Designing a minibinder against Moraxella single-stranded DNA-binding protein

The target was the single-stranded DNA-binding protein of Moraxella, possibly just one domain of it.

Target sequence: MKMLVESINRVKRSGKSKNGNDYTIDVTEVVVKVPYDNADGFGSKFITYPYGKSDNFEKLQTLRGKLPIELDIELGSELNQYSQPVTVVNDIKLPTVKTA

Starting binder: SEKELEKELKEIRKEMKEDVRELYKEKGMSPQKLLDYFHEKYKLGENAKAKYVTLSQMIDVFEKVIDEVEDE

In silico complex, binder last:
């Protein structure tokens, strides 16, 4: 579906607290702007969808400096590590760049 | 703006520190589960308190807060 992509973000970090407790995060996130107009409010909302791991950020580097733009996004549903449903980006169809 | 970002970071830091004391120090939640909790809580654009804060900035605050609480 076509969605207005506002920003694309990545994080790949791991750390250890002073007491040696480990943590890690590895994600690419796509932020979209969704219009809404109803009896109780109107304007836009931002929604953040995970798009795999930080490696997927490299696939989107050609969009640098071109946001916000409309992109064709395939959304899906996955379970996180806590068995909770989350909406994710399965695929992003990039526009054809007119340069070789 | 930069002023609004600083205000959001201060608010997030205060709120996060209270949660870390409760969930991490008192209840023994793992740092990984705690990070995932804050990741969901402070999603950009979906939470009014995280309007200007990036995920990387939230993690910076998380790392500082968990270390501070461990020192208490």
């Amino acid at each position: 579906m076509k969605m207005l992509v506002e920003s694309i973000n990545r994080v790949k970090r791991s750390g250890k607290s002073k007491n040696g407790n480990d943590y890690t995060i590895d994600v690419t996130e796509v932020v979209v702007k969704v219009p809404y107009d109803n009896a109780d409010g109107f304007g836009s909302k931002f929604i953040t969808y995970p798009y795999g791991k930080s490696d997927n950020f490299e696939k989107l580097q050609t969009l640098r400096g071109k946001l916000p733009i409309e992109l064709d996004i395939e959304l899906g549903s996955e379970l996180n590590q806590y068995s909770q449903p989350v909406t994710v980006v399965n695929d992003i169809k990039l526009p054809t760049v007119k340069t070789a | 703006s930069e002023k609004e970002l600083e205000k959001e970071l201060k608010e997030i830091r205060k709120e996060m520190k209270e949660d870390v004391r409760e969930l991490y120090k008192e209840k023994g939640m793992s740092p990984q589960k705690l990070l995932d909790y804050f990741h969901e809580k402070y999603k950009l654009g979906e939470n009014a308190k995280a309007k200007y804060v990036t995920l990387s900035q939230m993690i910076d605050v998380f790392e500082k807060v968990i270390d501070e609480v461990e020192d208490e």

Every structure and binding outcome described here was predicted by computer, not measured.

1. The first variant was H39N+G45F+D71Q. In the starting binder, His39 lay against target Ile25 and hydrogen-bonded to Glu29, Gly45 grazed target Phe46, and Asp71 formed a salt bridge with target Lys18. It ranked lower, leaving the start as the incumbent. Asn39 and Gln71 hardly reached their partners and Phe45 found none, so the lost polar bonds probably mattered.

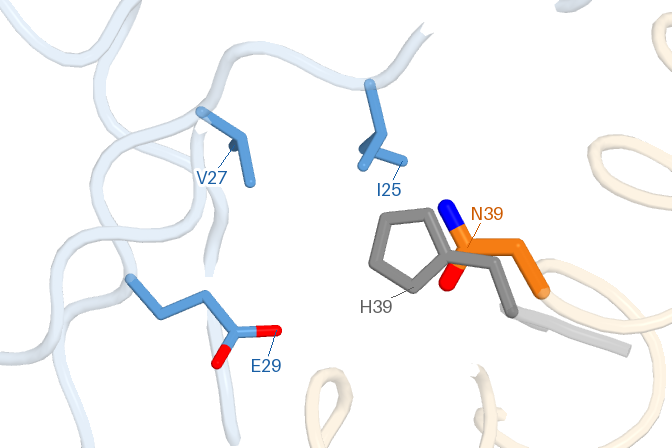
H39N beside target Ile25, Val27 and Glu29, with the old side chain gray, the new one orange and target residues blue. Here and below, any dashes link polar atoms that lie close in one sampled model; only those that persist from model to model count as bonds in the text.

2. L44V+L55V shortened loop residue Leu44, whose backbone bonded to target Thr48, and Leu55 in helix 3, which rested on target Val11 and Ile25. This was predicted to boost binding and became the incumbent. Val44 met target Pro50, Val55 traded Ile25 for Glu29, and binder Lys33 moved from target Tyr82 to Gln81. The gain may reflect a small resettling of the interface.

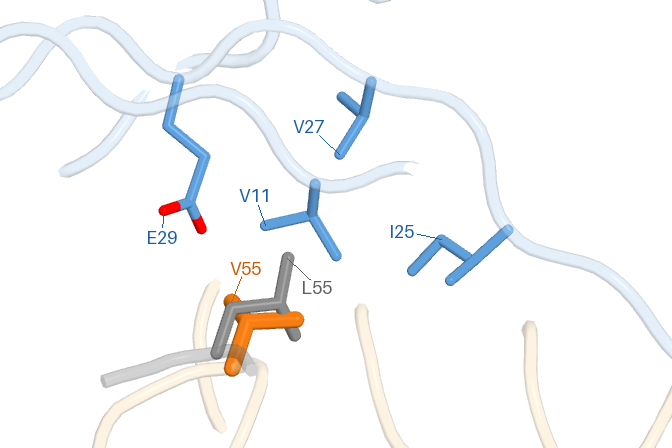
L55V with target Val11, Ile25, Val27 and Glu29.

3. L35A+F62N replaced Leu35 in helix 2 and Phe62 in helix 3, both of which leaned on target Tyr23, with Leu35 also touching Ile25. The variant was far less likely to bind, by the model. No reliable binding arrangement emerged, plausibly because two small side chains could not cover the tyrosine ring.

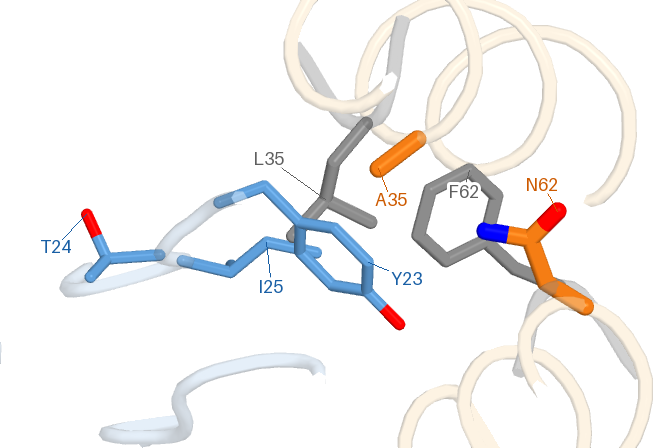
L35A+F62N near target Tyr23, Thr24 and Ile25.

4. In V44N+D60E, the outgoing Val44 had contacted target Pro50, and Asp60 in helix 3 had been salt-bridged to target Arg13. Predicted binding diminished sharply. Asn44 only brushed target Thr48, and Glu60 scarcely met Arg13. Keeping the charge did not keep the bridge, which suggests that side-chain length matters here.

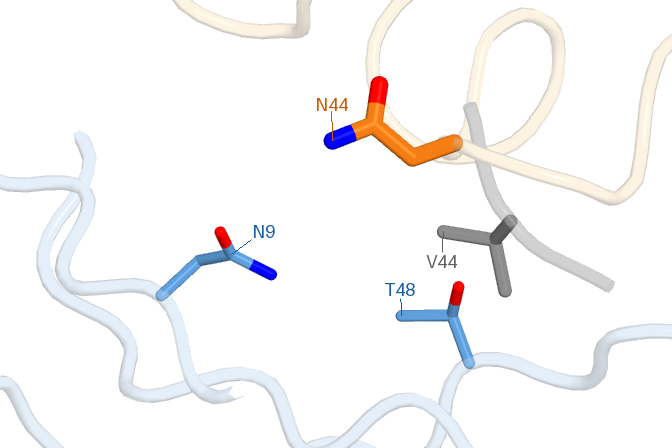
V44N near target Asn9 and Thr48, with the old binder laid onto the new pose.

5. G45N+V55I altered Gly45, bonded backbone to backbone with target Thr48, and Val55, which sat on target Val11 and Glu29. The incumbent ranked higher. The old contacts survived and Asn45 even added a bond to the backbone of target Thr87, so the contacts do not explain the drop.

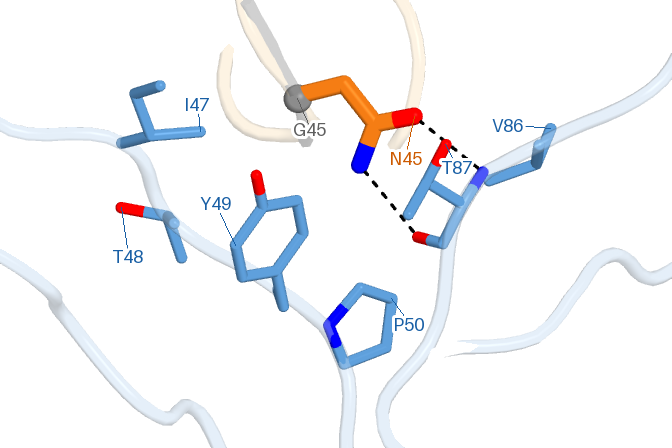
G45N with target Ile47, Thr48, Tyr49, Pro50, Val86 and Thr87.

6. Next came K43R+E63P+E70Q. Lys43 skimmed target Glu29 and Thr48, Glu63 engaged target Arg13 and Tyr23, and Glu70 hydrogen-bonded to target Ser17 and the backbone of Lys18 and Asn19. The variant ranked far lower, and the model could not place it with confidence. Pro63 is the likeliest culprit, since it removes a salt bridge and would disrupt helix 3.

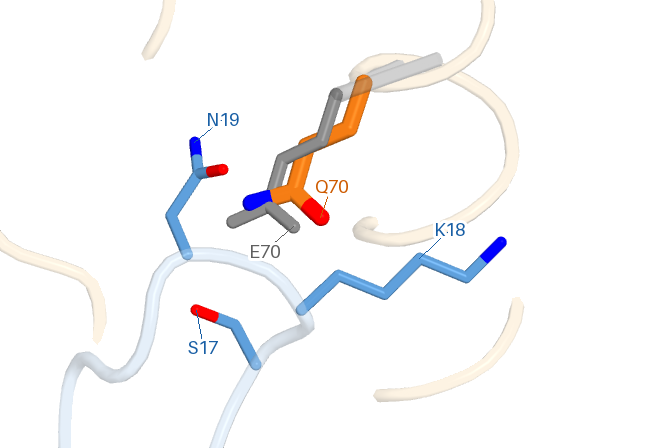
E70Q near target Ser17, Lys18 and Asn19, with the variant laid onto the earlier design's pose.

7. D36T+S56A+D67E changed Asp36, which grazed target Gln81, Ser56, with its backbone bond to target Arg13, and Asp67, which bonded to the backbone of target Lys18. These mutations were predicted to destabilize the complex severely. The binder shifted, Thr36 and Ala56 made only glancing contact, and Glu67 had no lasting partner. Losing anchors along helix 3 may have let it slide.

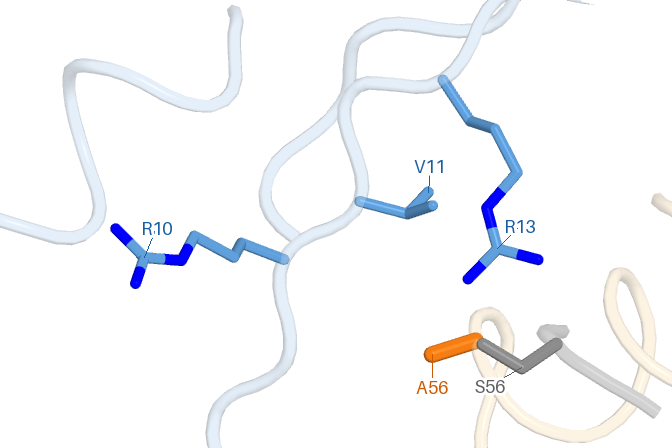
S56A beside target Arg10, Val11 and Arg13.

8. Q32E+I59V involved Gln32 in helix 2, which touched target Tyr23 and bonded to the Thr24 backbone, and Ile59 in helix 3, which lay on target Arg13 and Ile25. It was less likely to bind, by the model. Both replacements largely kept those contacts, although binder Glu63 lost its bond to target Tyr23. The cause remained unclear.

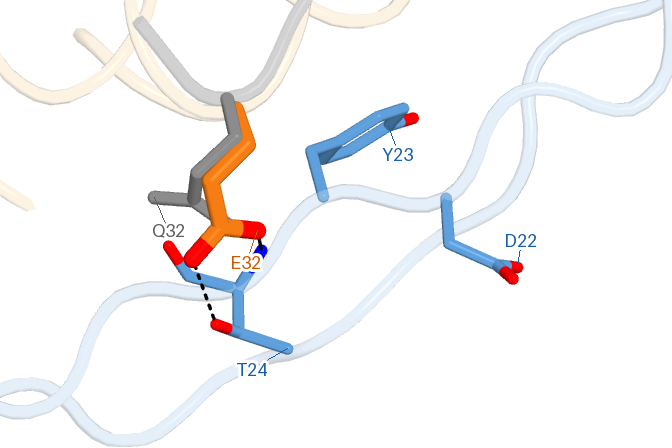
Q32E with target Asp22, Tyr23 and Thr24.

9. H39Y+I59L exchanged His39, now resting on target Ile25 and Val27, and Ile59, still against target Arg13 and Ile25. The pair was predicted to stabilize the complex and was carried forward. Tyr39 spanned target Ile25, Val27 and Glu29 and hydrogen-bonded to the last, while Leu59 kept only Arg13. A larger ring with a polar tip seems suited to this mixed surface, though neither mutation was tested alone.

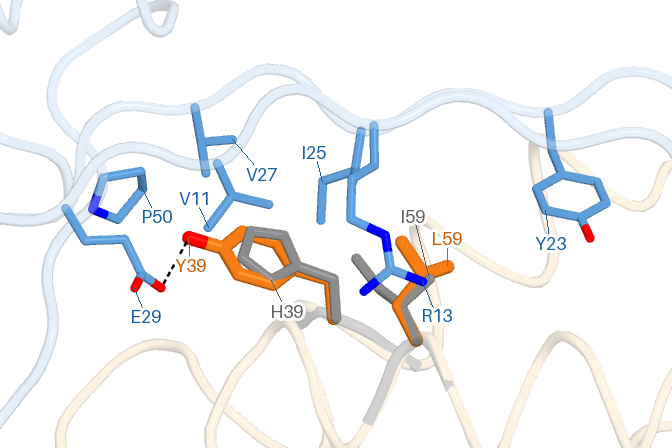
H39Y+I59L among target Val11, Arg13, Tyr23, Ile25, Val27, Glu29 and Pro50.

10. E40Q+L59I took the charge off Glu40 in helix 2, which packed against and bonded to target Asn80, and reverted Leu59, which lay on target Arg13. The ranking fell steeply. Gln40 kept the bond but not the packing, and Ile59 still met Arg13. Such small contact changes hardly account for so large a fall.

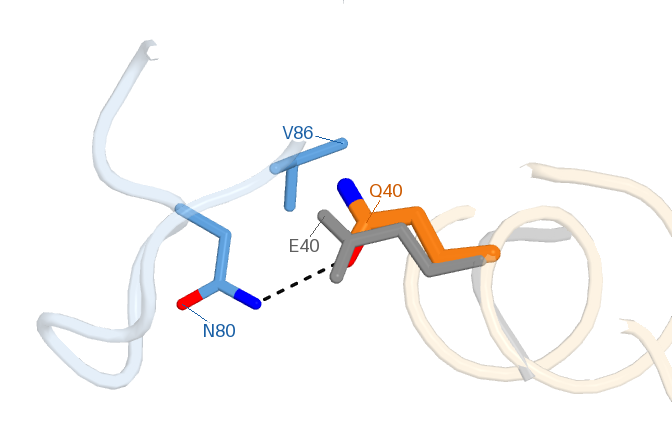
E40Q with target Asn80 and Val86.

11. L35K+E70Y replaced Leu35, on target Tyr23, and Glu70, bonded to target Ser17, Lys18, Asn19 and Asn21. Predicted binding was essentially unchanged, and the incumbent stayed. Lys35 covered target Tyr23 and Ile25 and bonded to the Thr24 backbone, while Tyr70 merely rested on target Asn19. Lysine's long carbon chain can apparently stand in for leucine. Either the Glu70 bonds were dispensable or gains elsewhere offset them.

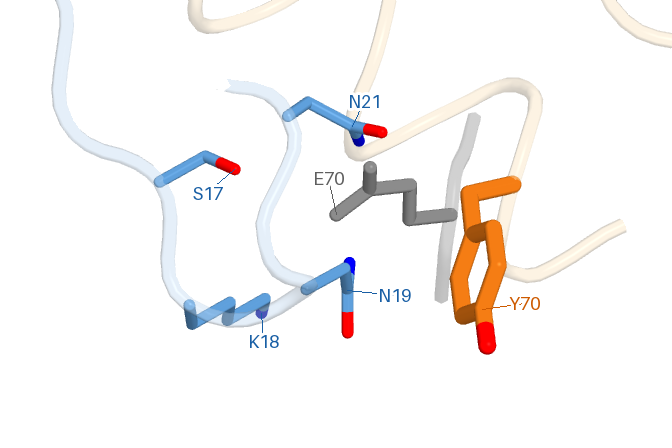
E70Y beside target Ser17, Lys18, Asn19 and Asn21.

12. Q32N+Y39H+K43I altered three helix 2 residues: Gln32, bonded to the backbone of target Thr24, Tyr39, across target Ile25, Val27 and Glu29, and Lys43, barely reaching target Glu29 and Thr48. This was predicted to diminish binding. Asn32 kept its bond and Ile43 settled on Thr48, but His39 bonded to Glu29 without packing against it. The smaller ring may have been the cost.

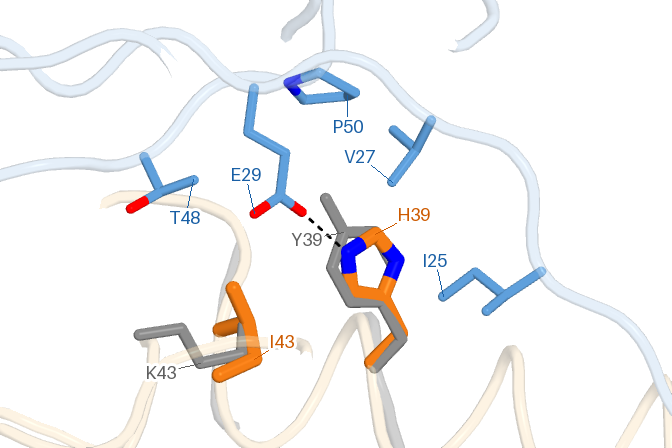
Y39H+K43I with target Ile25, Val27, Glu29, Thr48 and Pro50.

13. K43I+V44L+V55L changed Lys43, still skimming target Glu29 and Thr48, Val44, on target Pro50, and Val55, on target Val11. It ranked higher and took over as the incumbent. Ile43 and Leu44 both met Thr48, Leu44 kept Pro50, and Leu55 reached target Val11, Ile25 and Glu29. Fuller nonpolar packing probably helped. Both valines from variant 2 were now undone, so the best size may depend on neighboring residues.

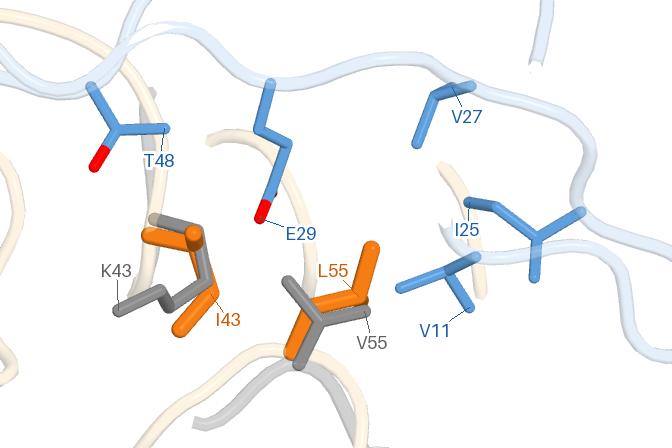
V55L+K43I with target Val11, Ile25, Val27, Glu29 and Thr48.

14. E40N+S56R swapped out Glu40, the partner of target Asn80, and Ser56, whose backbone bonded to target Arg13. By the model, the variant was less likely to bind. Asn40 appeared too short to hold Asn80, and Arg56 engaged target Val11 and the Arg10 backbone instead of Arg13. Either lost bond could have contributed.

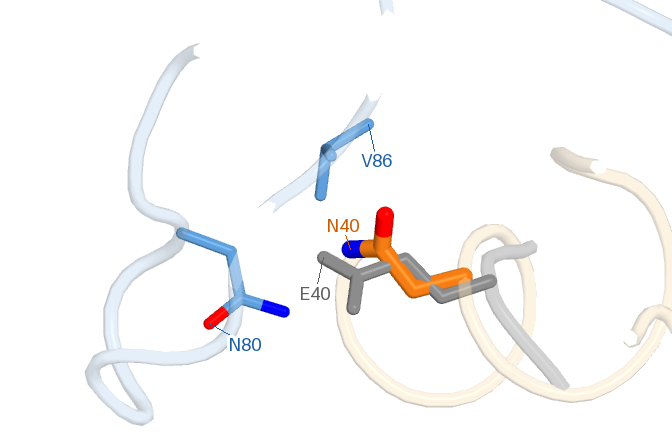
E40N near target Asn80 and Val86.

15. E40Q+S56N revisited the same residues, Glu40 at target Asn80 and Ser56 at target Arg13. Predicted binding dropped heavily. Asn56 kept the backbone bond and added another to Arg13, but Gln40 scarcely touched Asn80, and binder Ile43 and Leu44 came off target Thr48. Together with variants 10 and 14, this suggests a preference for glutamate at position 40.

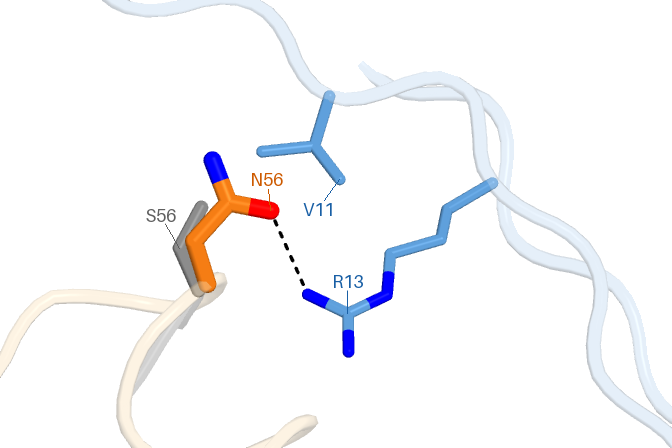
S56N beside target Val11 and Arg13.

16. L44F+D60S replaced Leu44, on target Thr48 and Pro50, and Asp60, salt-bridged to target Arg13. The combination was predicted to destabilize the complex greatly. Phe44 spread onto target Val27, Glu29 and Tyr49, while binder Tyr39 lost Val27 and Glu29, as though crowded out. Ser60 offered Arg13 only an uncharged hydrogen bond.

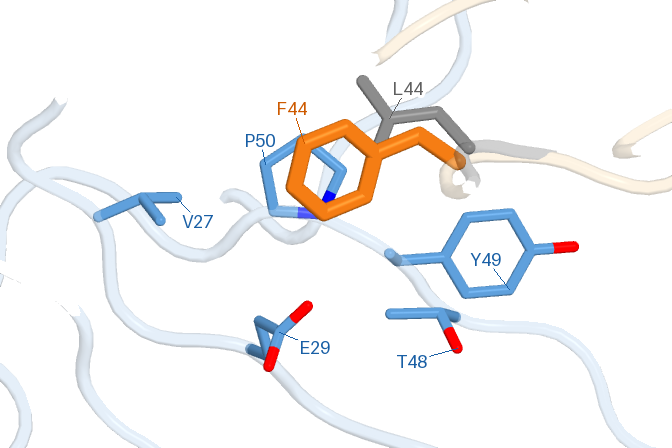
L44F with target Val27, Glu29, Thr48, Tyr49 and Pro50.

17. L44F+F62L+I66P again changed Leu44, at target Thr48 and Pro50, along with Phe62, on target Tyr23, and Ile66, which grazed target Ser17. It ranked far below the incumbent. No dependable docking was found. A proline in helix 3, the lost aromatic ring and crowding by Phe44 were all plausible causes.

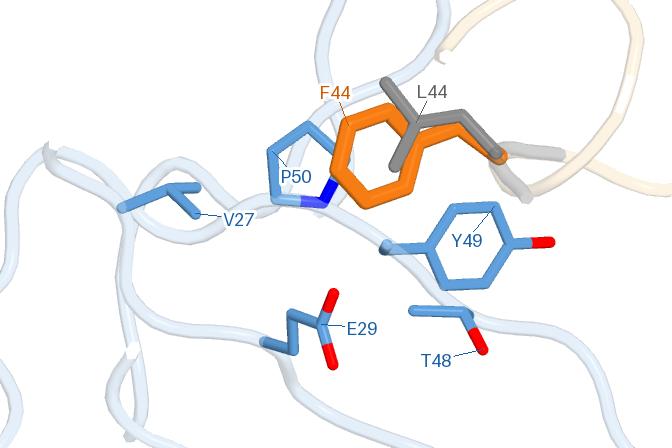
L44F near target Val27, Glu29, Thr48, Tyr49 and Pro50.

18. L55Y+D60A acted on Leu55, which covered target Val11, Ile25 and Glu29, and on Asp60, paired with target Arg13. The model made this variant much less likely to bind. Tyr55 additionally reached target Val27, but binder Tyr39 lost Ile25, and both Ala60 and the Ser56 backbone let go of Arg13. Weakening that anchor probably outweighed any extra packing.

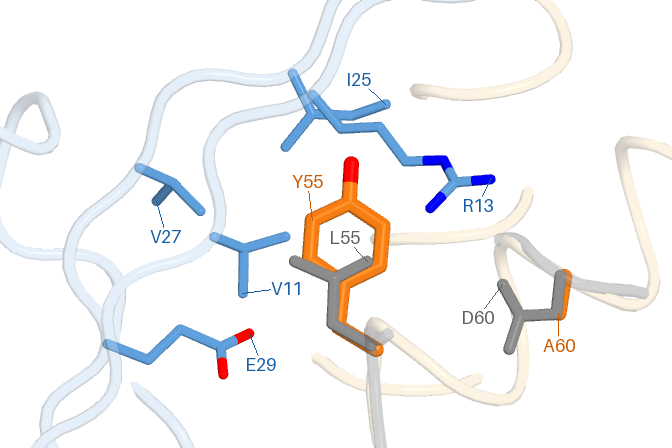
L55Y+D60A among target Val11, Arg13, Ile25, Val27 and Glu29.

19. P31A+Q32N changed Pro31 in helix 2, which lay on target Asn21, and Gln32, which packed against and bonded to target Thr24. Binding was predicted to diminish. Both new residues leaned on target Tyr23, and Asn32 kept the backbone bond, but the packing on Asn21 and Thr24 vanished. Binder Ile43 also left target Thr48, hinting at a small displacement of the helix.

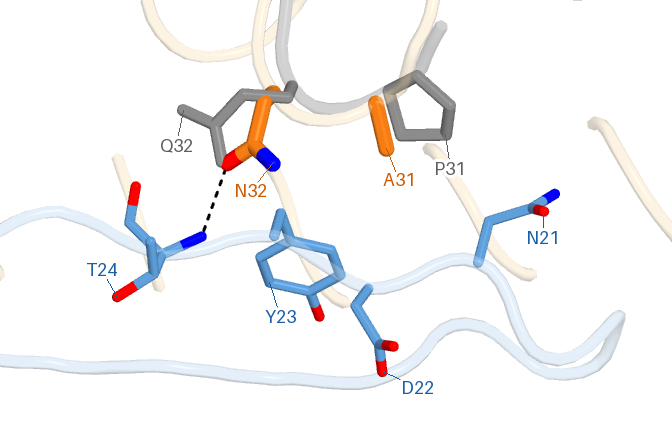
P31A+Q32N with target Asn21, Asp22, Tyr23 and Thr24.

The best design was variant 13, which ranked far higher than the start and had a confidently predicted interface. Its net mutations were H39Y+K43I+I59L.

Final binder: SEKELEKELKEIRKEMKEDVRELYKEKGMSPQKLLDYFYEKYILGENAKAKYVTLSQMLDVFEKVIDEVEDE

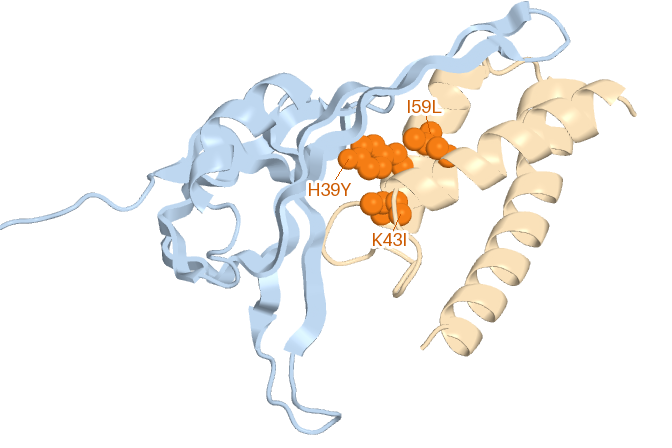
The final complex, with the target pale blue, the binder pale orange and the side chains that differ from the start as orange spheres.

Mutations always came in groups, so preferences at single positions are inferences. The predictions favor nonpolar cover for the target's strands: binder Leu35 (or a long lysine) and Phe62 on target Tyr23, leucines at 55 and 59 around target Val11, Arg13 and Ile25, and Ile43 and Leu44 at target Thr48 and Pro50. Between them, tyrosine at 39 can both cover target Ile25 and Val27 and bond to Glu29.

They also favor specific polar partners. Target Arg13 pairs with binder Asp60, Glu63 and the Ser56 backbone, and every variant that replaced Asp60 ranked far lower. Binder Glu40 suits target Asn80, Gln32 suits Thr24, and Gly45 supplies a backbone bond to Thr48. Binder Asp67 and Asp71 hold target Lys18, while Glu70 looks more negotiable.

The predictions argue against prolines within helix 3, small residues over target Tyr23, and aromatics at 44 or 55 that may crowd binder Tyr39. Even conservative swaps at the acidic anchors, such as D60E or E40Q, appeared only in variants that ranked far lower.